Antibody design against an ArnR1-like winged helix-turn-helix protein

The binder covers a mostly helical surface, interrupted by a short loop, on an ArnR1-like winged helix-turn-helix domain-containing protein from an unclassified Methanothrix.

Target sequence: MPSRRSRDQLVCIILTICLGEGATKTKIIYDAGLNFNTVKSYLGLLIRKGLIEVVQGDLIRYKTTPKGEKALRCLKELEAIYS

Starting antibody Fv: VH: QVQLQQSDAELVKPGASVKISCKASGYTDNMNSFHWVKQKPEQGLEWIGYIILEFGLTKYNEKFKGKATLTADKSSSTAYMQLNSLTSEDSAVYFCKMLPPDYWGQGTTLTVSS VL: DIVMTQSQKFMSTSLGNRVSVTCKASQNIDSNVAWFQQKPGQSPKTLIYSASTRQSGVPDRFTGSGSGTDFTLTINNVQSEDLAEYFCQQFYGETRTFGGGTKLEIK

Binder residues carry H: for the heavy chain or L: for the light chain, and target residues have no prefix. Numbering is sequential along each chain rather than by an antibody scheme. All structures and binding effects here come from computation, not measurement. Each design is made from the running best, initially the starting antibody, and compared with it.

1. The first mutation is L:Gln55 to Tyr, in CDR-L2, where the glutamine has no steady contact with the target. The design is predicted to bind better and becomes the running best. The new ring packs against Tyr30, suggesting that added aromatic contact is responsible.

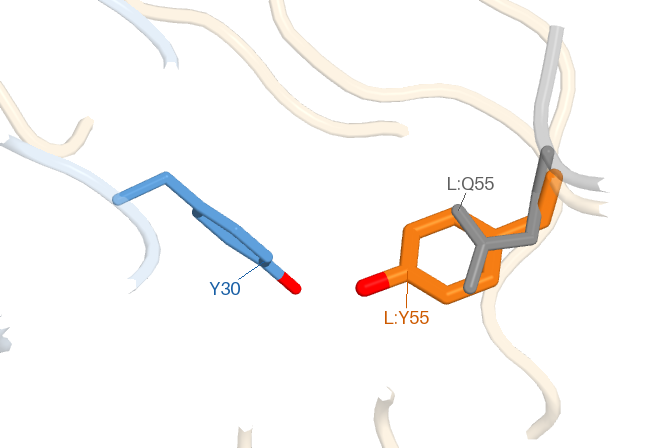
L:Gln55 to Tyr beside Tyr30, with the old side chain gray, the new one orange and the target blue. Each close-up shows one of several predicted models, with close polar atoms joined by dashes; the text goes by what most predictions agree on, which may be fewer bonds.

2. This design combines H:Asp29 to Ser, L:Ser31 to Pro and L:Asn32 to Phe. H:Asp29 grazes Thr16, L:Ser31 grazes Thr26, and L:Asn32 brushes Thr26, Ile29 and Phe36. Predicted binding is weaker, so the running best stands. L:Phe32 packs against the residues the asparagine brushed, but H:Asp102 stops packing against Tyr30, which may offset any benefit.

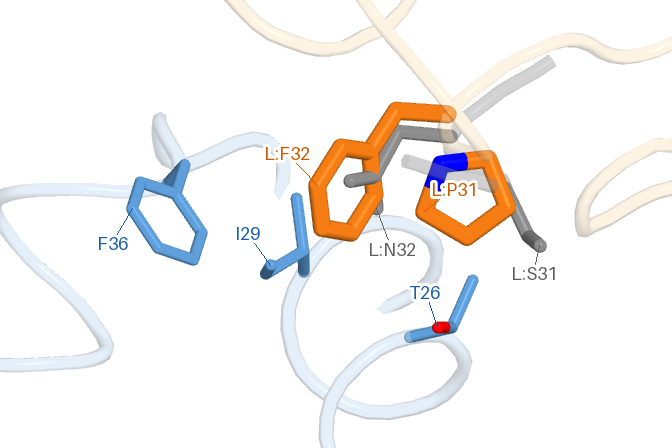
L:Asn32 to Phe and L:Ser31 to Pro, with Thr26, Ile29 and Phe36.

3. Next come H:Ile52 to Tyr, H:Pro101 to Phe and L:Tyr55 to Leu. H:Ile52 rests on Ile13 and L:Tyr55 on Tyr30, while H:Pro101 has no steady contact. The result is a predicted gain, and all three are kept. H:Tyr52 covers Ile13 and Ala32 and hydrogen-bonds to the Asp31 and Ala32 backbone, perhaps outweighing the contact lost at L:55. H:Phe101 gains no steady contact but could act indirectly.

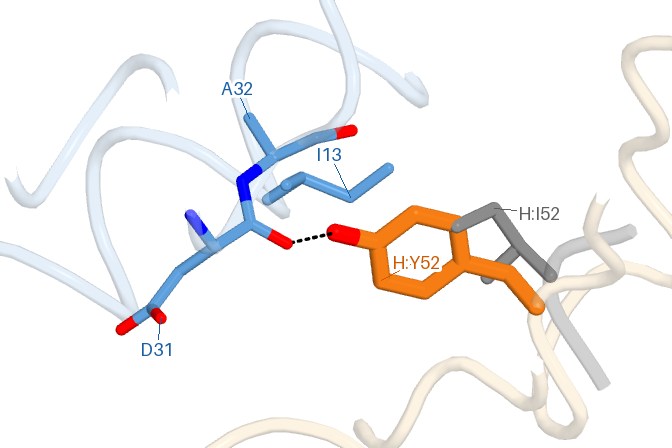
H:Ile52 to Tyr, with Ile13, Asp31 and Ala32.

4. H:Phe101 to Pro accompanies L:Ile29 to Val and L:Asp30 to Gly. Only the aspartate reaches the target, brushing Phe36. A large predicted loss rules the set out. L:Gly30 loses that contact, and H:Asp102 no longer packs against Tyr30. Altered loop shape is a possible cause, since proline restricts a backbone and glycine loosens it.

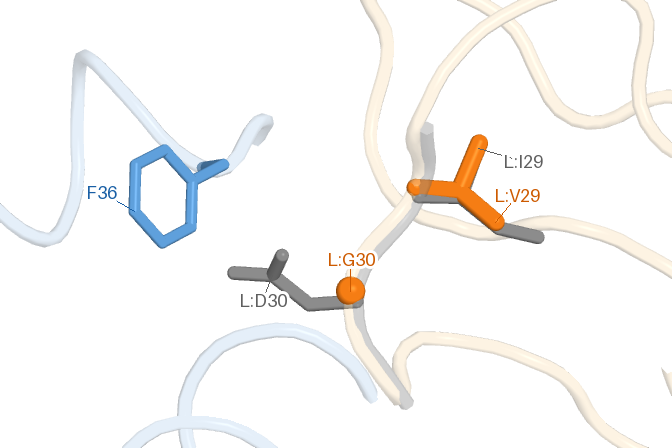
L:Asp30 to Gly and L:Ile29 to Val, with Phe36.

5. The mutations are H:Tyr52 to Phe, L:Asn32 to Ser and L:Glu94 to Asp. The tyrosine contacts Ile13, Asp31 and Ala32, the asparagine skims Thr26, Ile29 and Phe36, and the glutamate packs against and hydrogen-bonds to Asn35. Together they are expected to help and are carried forward. H:Phe52 keeps its packing without the backbone hydrogen bonds, so the hydroxyl seems dispensable. The shorter light-chain residues retain their contacts, and L:Asp30 now settles against Phe36, possibly reflecting a closer fit.

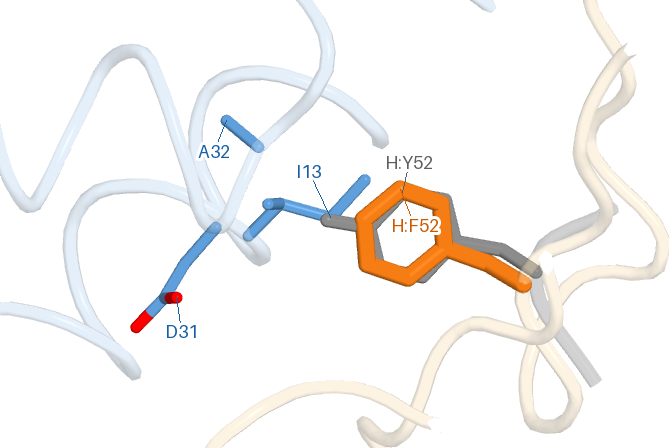
H:Tyr52 to Phe, with Ile13, Asp31 and Ala32.

6. H:Phe55 to Glu replaces a CDR-H2 ring lying against Gln9, Cys12, Ile13 and Glu79. Predicted binding is far weaker, and the phenylalanine stays. Glutamate packs only against Gln9. It probably leaves nonpolar surface uncovered, and its charge may repel Glu79.

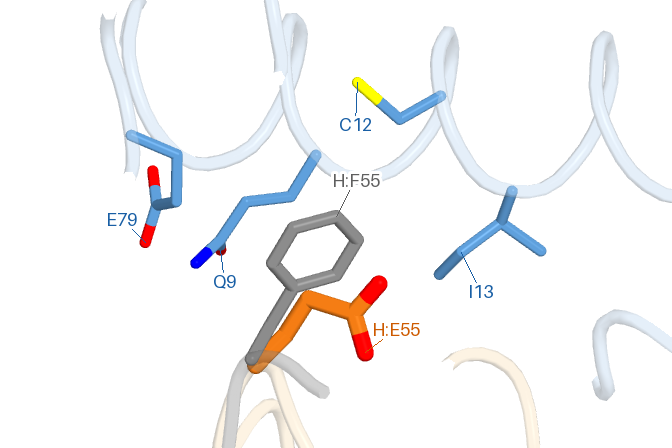
H:Phe55 to Glu, with Gln9, Cys12, Ile13 and Glu79.

7. H:Met31 to Asn joins L:Phe91 to Ala and L:Gly93 to Ser. The methionine covers Cys12, Ile13 and Thr16, the phenylalanine covers Thr26, Ile29 and Tyr30, and the glycine grazes Leu34 and Asn35. The design is predicted to bind far worse and is dropped. It cannot be placed reliably on the target, plausibly because separate patches lose hydrophobic cover at once.

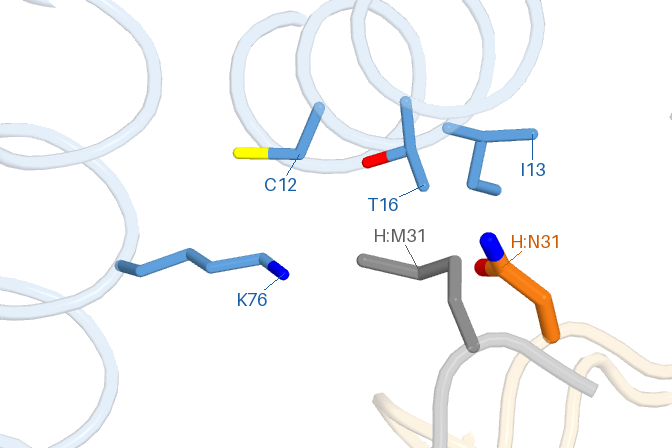
H:Met31 to Asn, with Cys12, Ile13, Thr16 and Lys76.

8. L:Phe91 to Leu changes only the CDR-L3 ring over Thr26, Ile29 and Tyr30. It is expected to hurt greatly and is rejected. Leucine packs against Tyr30 alone, and backbone hydrogen bonds from H:Tyr50 to Ala32 and L:Arg96 to Leu34 disappear. Hydrophobicity alone seems insufficient where a broad, flat ring spans the patch.

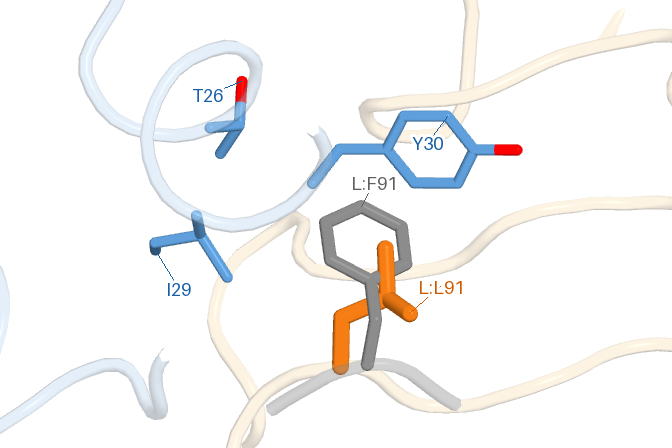
L:Phe91 to Leu, with Thr26, Ile29 and Tyr30.

9. This design makes H:Pro100 to Ile, H:Asp102 to Ser and L:Phe91 to Glu. The proline brushes Asp31, the aspartate hydrogen-bonds to Tyr30, and the ring spans Thr26, Ile29 and Tyr30. The predicted loss is large, and nothing is kept. The antibody sits differently, with H:Ile100 against Leu59 and Ile60, and H:Ser102 and L:Glu91 hydrogen-bonded to Gln56. Disrupting the pocket around Tyr30 probably undermines the original arrangement.

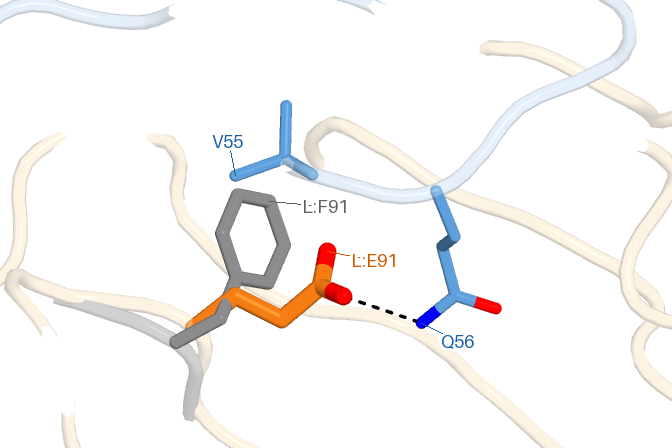
L:Phe91 to Glu in overlaid binders, with Val55 and Gln56.

10. H:Ser33 to Gly comes with L:Tyr49 to Glu and L:Phe91 to Ile. The serine skims Asp31, the framework tyrosine lies against Lys27 and Tyr30, and the phenylalanine also flanks Tyr30. Predicted binding is much weaker, leaving the running best unchanged. No dependable placement emerges, perhaps because Tyr30 loses both of these aromatic neighbours.

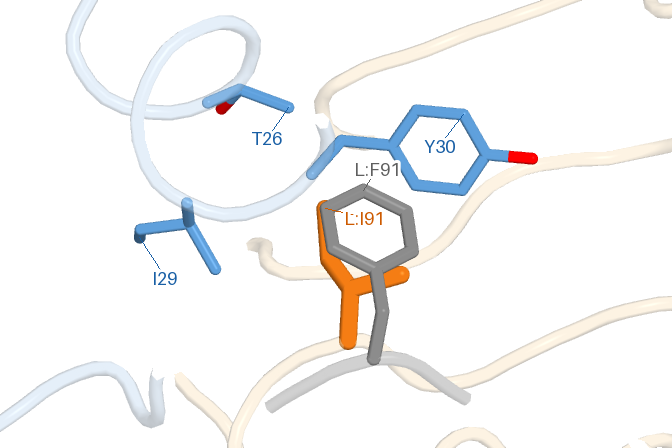
L:Phe91 to Ile, with Thr26, Ile29 and Tyr30.

11. L:Tyr92 to Val alters a residue that packs against Phe36 and shares a backbone hydrogen bond with it. The variant is predicted to bind far worse, so tyrosine remains. Valine preserves both interactions, although L:Asp30 stops packing against Phe36. These contacts hardly explain so large an effect, though the ring may help organize the neighbouring loops.

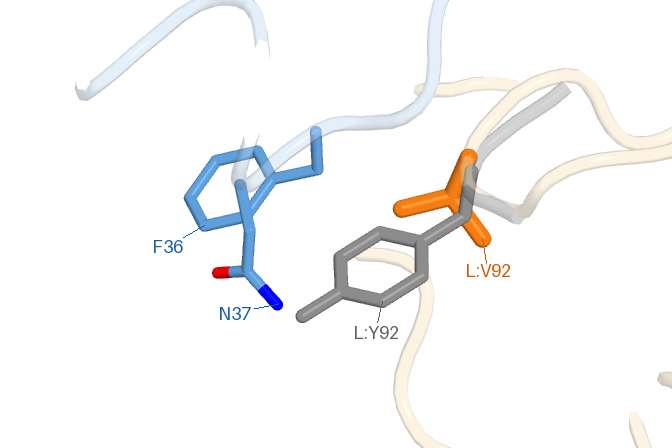
L:Tyr92 to Val, with Phe36 and Asn37.

12. H:Phe52 to Tyr, L:Asp30 to Gly and L:Arg96 to Trp come together. The ring touches Ile13 and Ala32, the aspartate touches Phe36, and the arginine lies on Gly33 while hydrogen-bonding to the Ile29 and Leu34 backbone. A large predicted loss follows, and the set is discarded. H:Tyr52 regains its hydrogen bonds, H:Tyr50 loses its own, and L:Gly30 leaves Phe36. L:Trp96 packs against Tyr30 and Gly33 without arginine's bonds, possibly leaving backbone carbonyls unsatisfied.

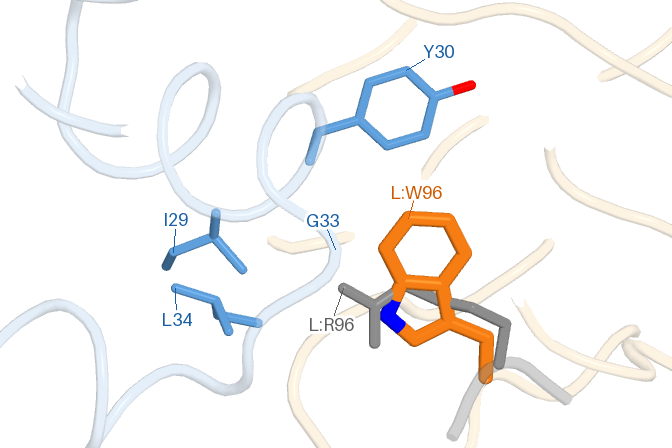
L:Arg96 to Trp, with Ile29, Tyr30, Gly33 and Leu34.

13. Here the mutations are H:Tyr50 to Asn, H:Phe55 to Leu and L:Ser50 to Gly. The tyrosine hydrogen-bonds to the Ala32 and Gly33 backbone, the phenylalanine covers the Ile13 patch, and the serine grazes Thr26. The combination is expected to hurt and is set aside. H:Asn50 only brushes Ala32 and Gly33, while H:Leu55 keeps Gln9 and Ile13 but loses Cys12 and Glu79. Both may be too short.

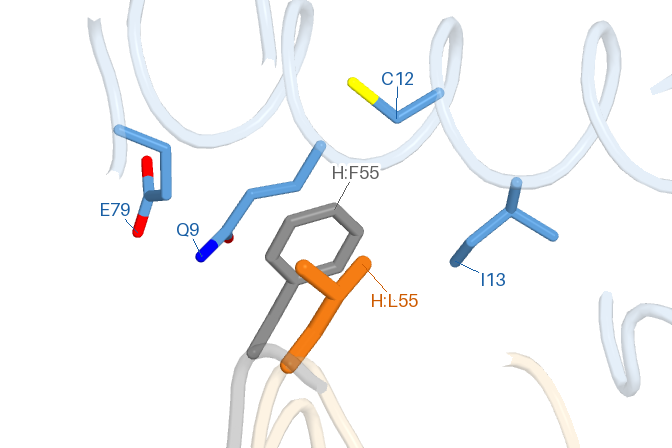
H:Phe55 to Leu, with Gln9, Cys12, Ile13 and Glu79.

14. H:Phe52 to Tyr now joins L:Asp30 to Tyr and L:Asp94 to Ser. The ring meets Ile13 and Ala32, and the aspartates meet Phe36 and Asn35, respectively. Predicted binding is weaker, and the running best holds. L:Tyr30 still meets Phe36, but H:Tyr52 packs only against Ile13, and L:Ser94 hydrogen-bonds to Asn35 without packing. Thinner packing may account for the difference.

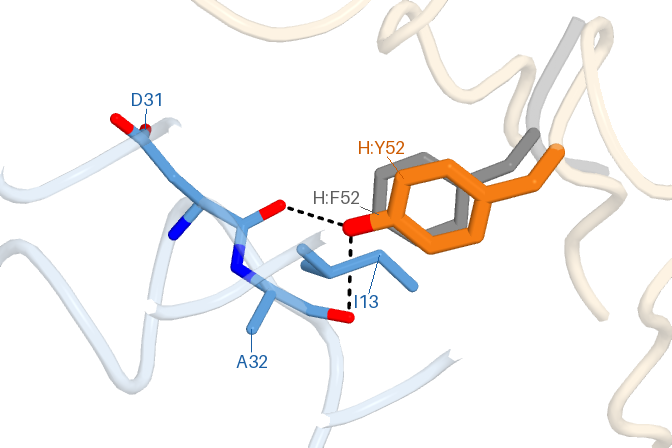
H:Phe52 to Tyr, with Ile13, Asp31 and Ala32.

15. L:Tyr49 to Phe, L:Phe91 to Leu and L:Gly93 to Ser change the rings flanking Tyr30 and a glycine skimming Leu34 and Asn35. The design is predicted to bind much worse and is dropped. Its position on the target is uncertain. The leucine is a likely contributor, given design 8, but the other mutations are not isolated.

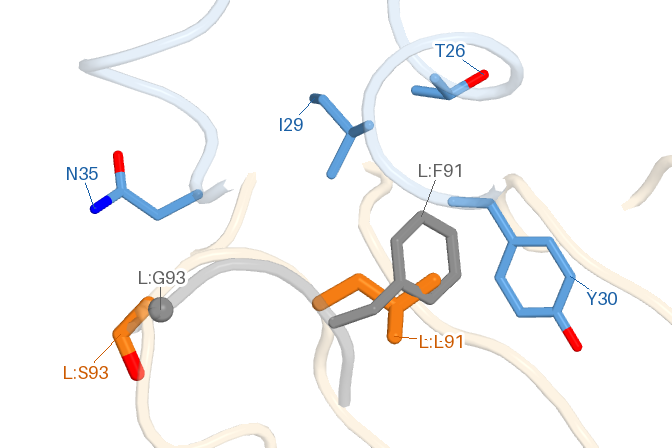
L:Phe91 to Leu and L:Gly93 to Ser, with Thr26, Ile29, Tyr30 and Asn35.

16. H:Leu99 to Phe accompanies L:Ser31 to Lys and L:Ala34 to Gln. The leucine packs against Tyr30, the serine grazes Thr26, and the alanine grazes Tyr30. These are expected to hurt badly, and none is kept. H:Phe99 reaches Tyr30 and Gly33, and H:Ser33 and H:His35 take over H:Tyr50's backbone hydrogen bonds. The added bulk may force a poorer fit despite the new contacts.

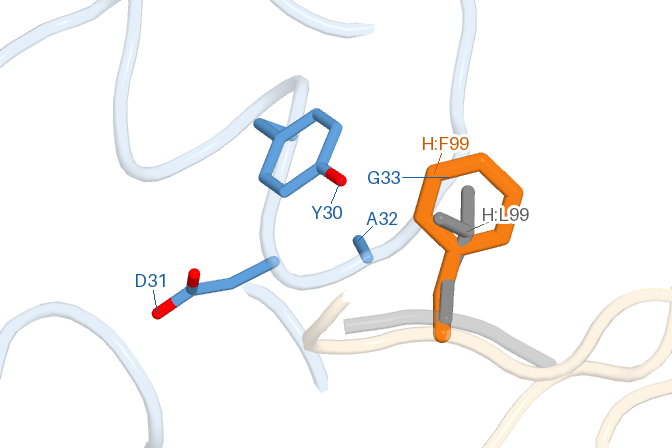
H:Leu99 to Phe in overlaid binders, with Tyr30 through Gly33.

17. This design carries H:Ser33 to Ala, H:Tyr50 to Arg and H:Phe52 to Asn. The serine brushes Asp31, the tyrosine bonds to Ala32 and Gly33, and the phenylalanine covers Ile13 and Ala32. A predicted loss leaves the running best in place. H:Arg50 holds only Gly33, H:Asn52 holds only Ile13, and L:Arg96 loses its bond to Ile29. A looser grip around Ala32 may be responsible.

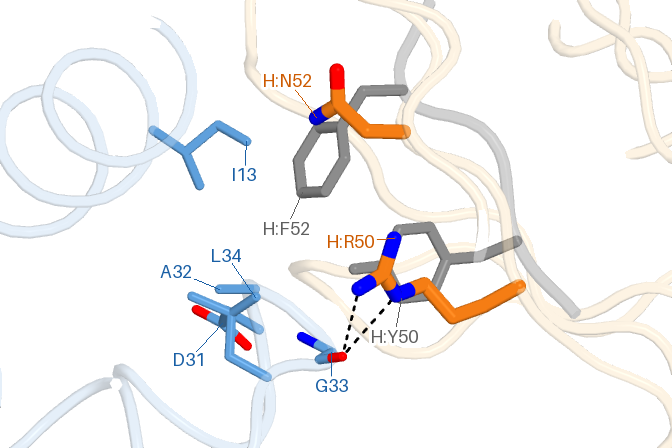
H:Tyr50 to Arg and H:Phe52 to Asn, with Ile13 and Asp31 through Leu34.

18. H:Pro100 to Ile, L:Ser50 to Gly and L:Tyr92 to Leu replace residues that graze Asp31, graze Thr26 and pack against Phe36, respectively. Predicted binding is far weaker, and the design is rejected. There is no trustworthy placement to interpret, although design 11 points to the missing L:Tyr92 ring as a possible cause.

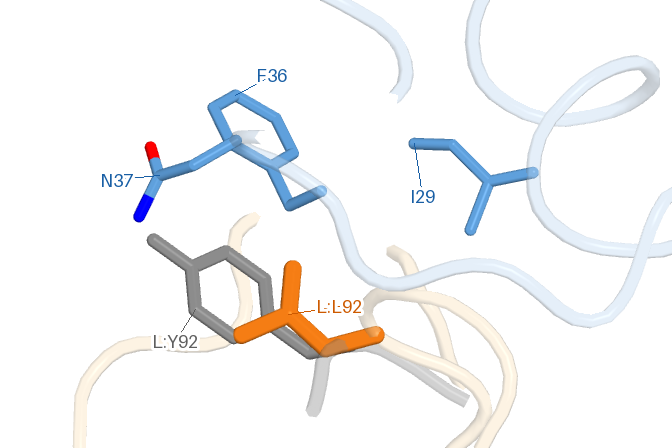
L:Tyr92 to Leu in overlaid binders, with Ile29, Phe36 and Asn37.

Design 5 is the overall best, with a confidently modelled interface and far stronger predicted binding than the start. Its net mutations are H:Ile52 to Phe, H:Pro101 to Phe, L:Asn32 to Ser, L:Gln55 to Leu and L:Glu94 to Asp.

Final sequence: VH: QVQLQQSDAELVKPGASVKISCKASGYTDNMNSFHWVKQKPEQGLEWIGYIFLEFGLTKYNEKFKGKATLTADKSSSTAYMQLNSLTSEDSAVYFCKMLPFDYWGQGTTLTVSS VL: DIVMTQSQKFMSTSLGNRVSVTCKASQNIDSSVAWFQQKPGQSPKTLIYSASTRLSGVPDRFTGSGSGTDFTLTINNVQSEDLAEYFCQQFYGDTRTFGGGTKLEIK

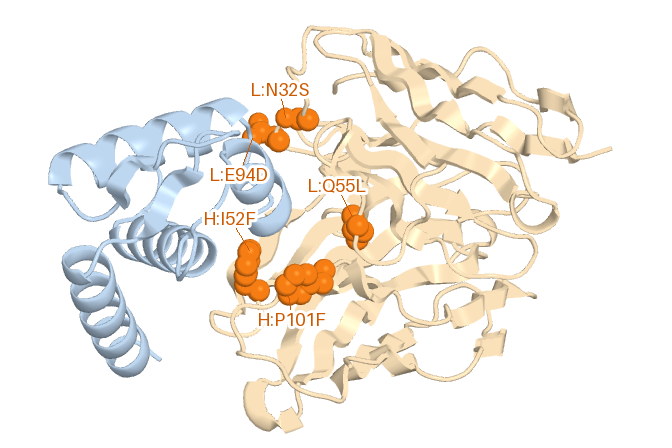
The final complex, with the target pale blue, the binder pale orange and side chains that differ from the start as orange spheres.

The predictions favor aromatic cover on the target's helices. Single mutations give the clearest support for H:Phe55 over Cys12 and Ile13, L:Phe91 across Thr26, Ile29 and Tyr30, and L:Tyr92 against Phe36. Contacts and combined mutations also suggest keeping nonpolar H:Met31 and H:Phe52 on Ile13, and enclosing Tyr30 with packing from L:Tyr49 and H:Leu99 and hydrogen bonds from H:Lys97 and H:Asp102. Around the loop, they favor long hydrogen-bond donors, H:Tyr50 and L:Arg96, that reach the target backbone, with L:Asp94 at Asn35 and L:Asp30 beside Phe36. The predictions argue against replacing the key rings with aliphatic or acidic side chains and, less certainly, against glycine at L:30 or extra bulk at H:99 and L:34.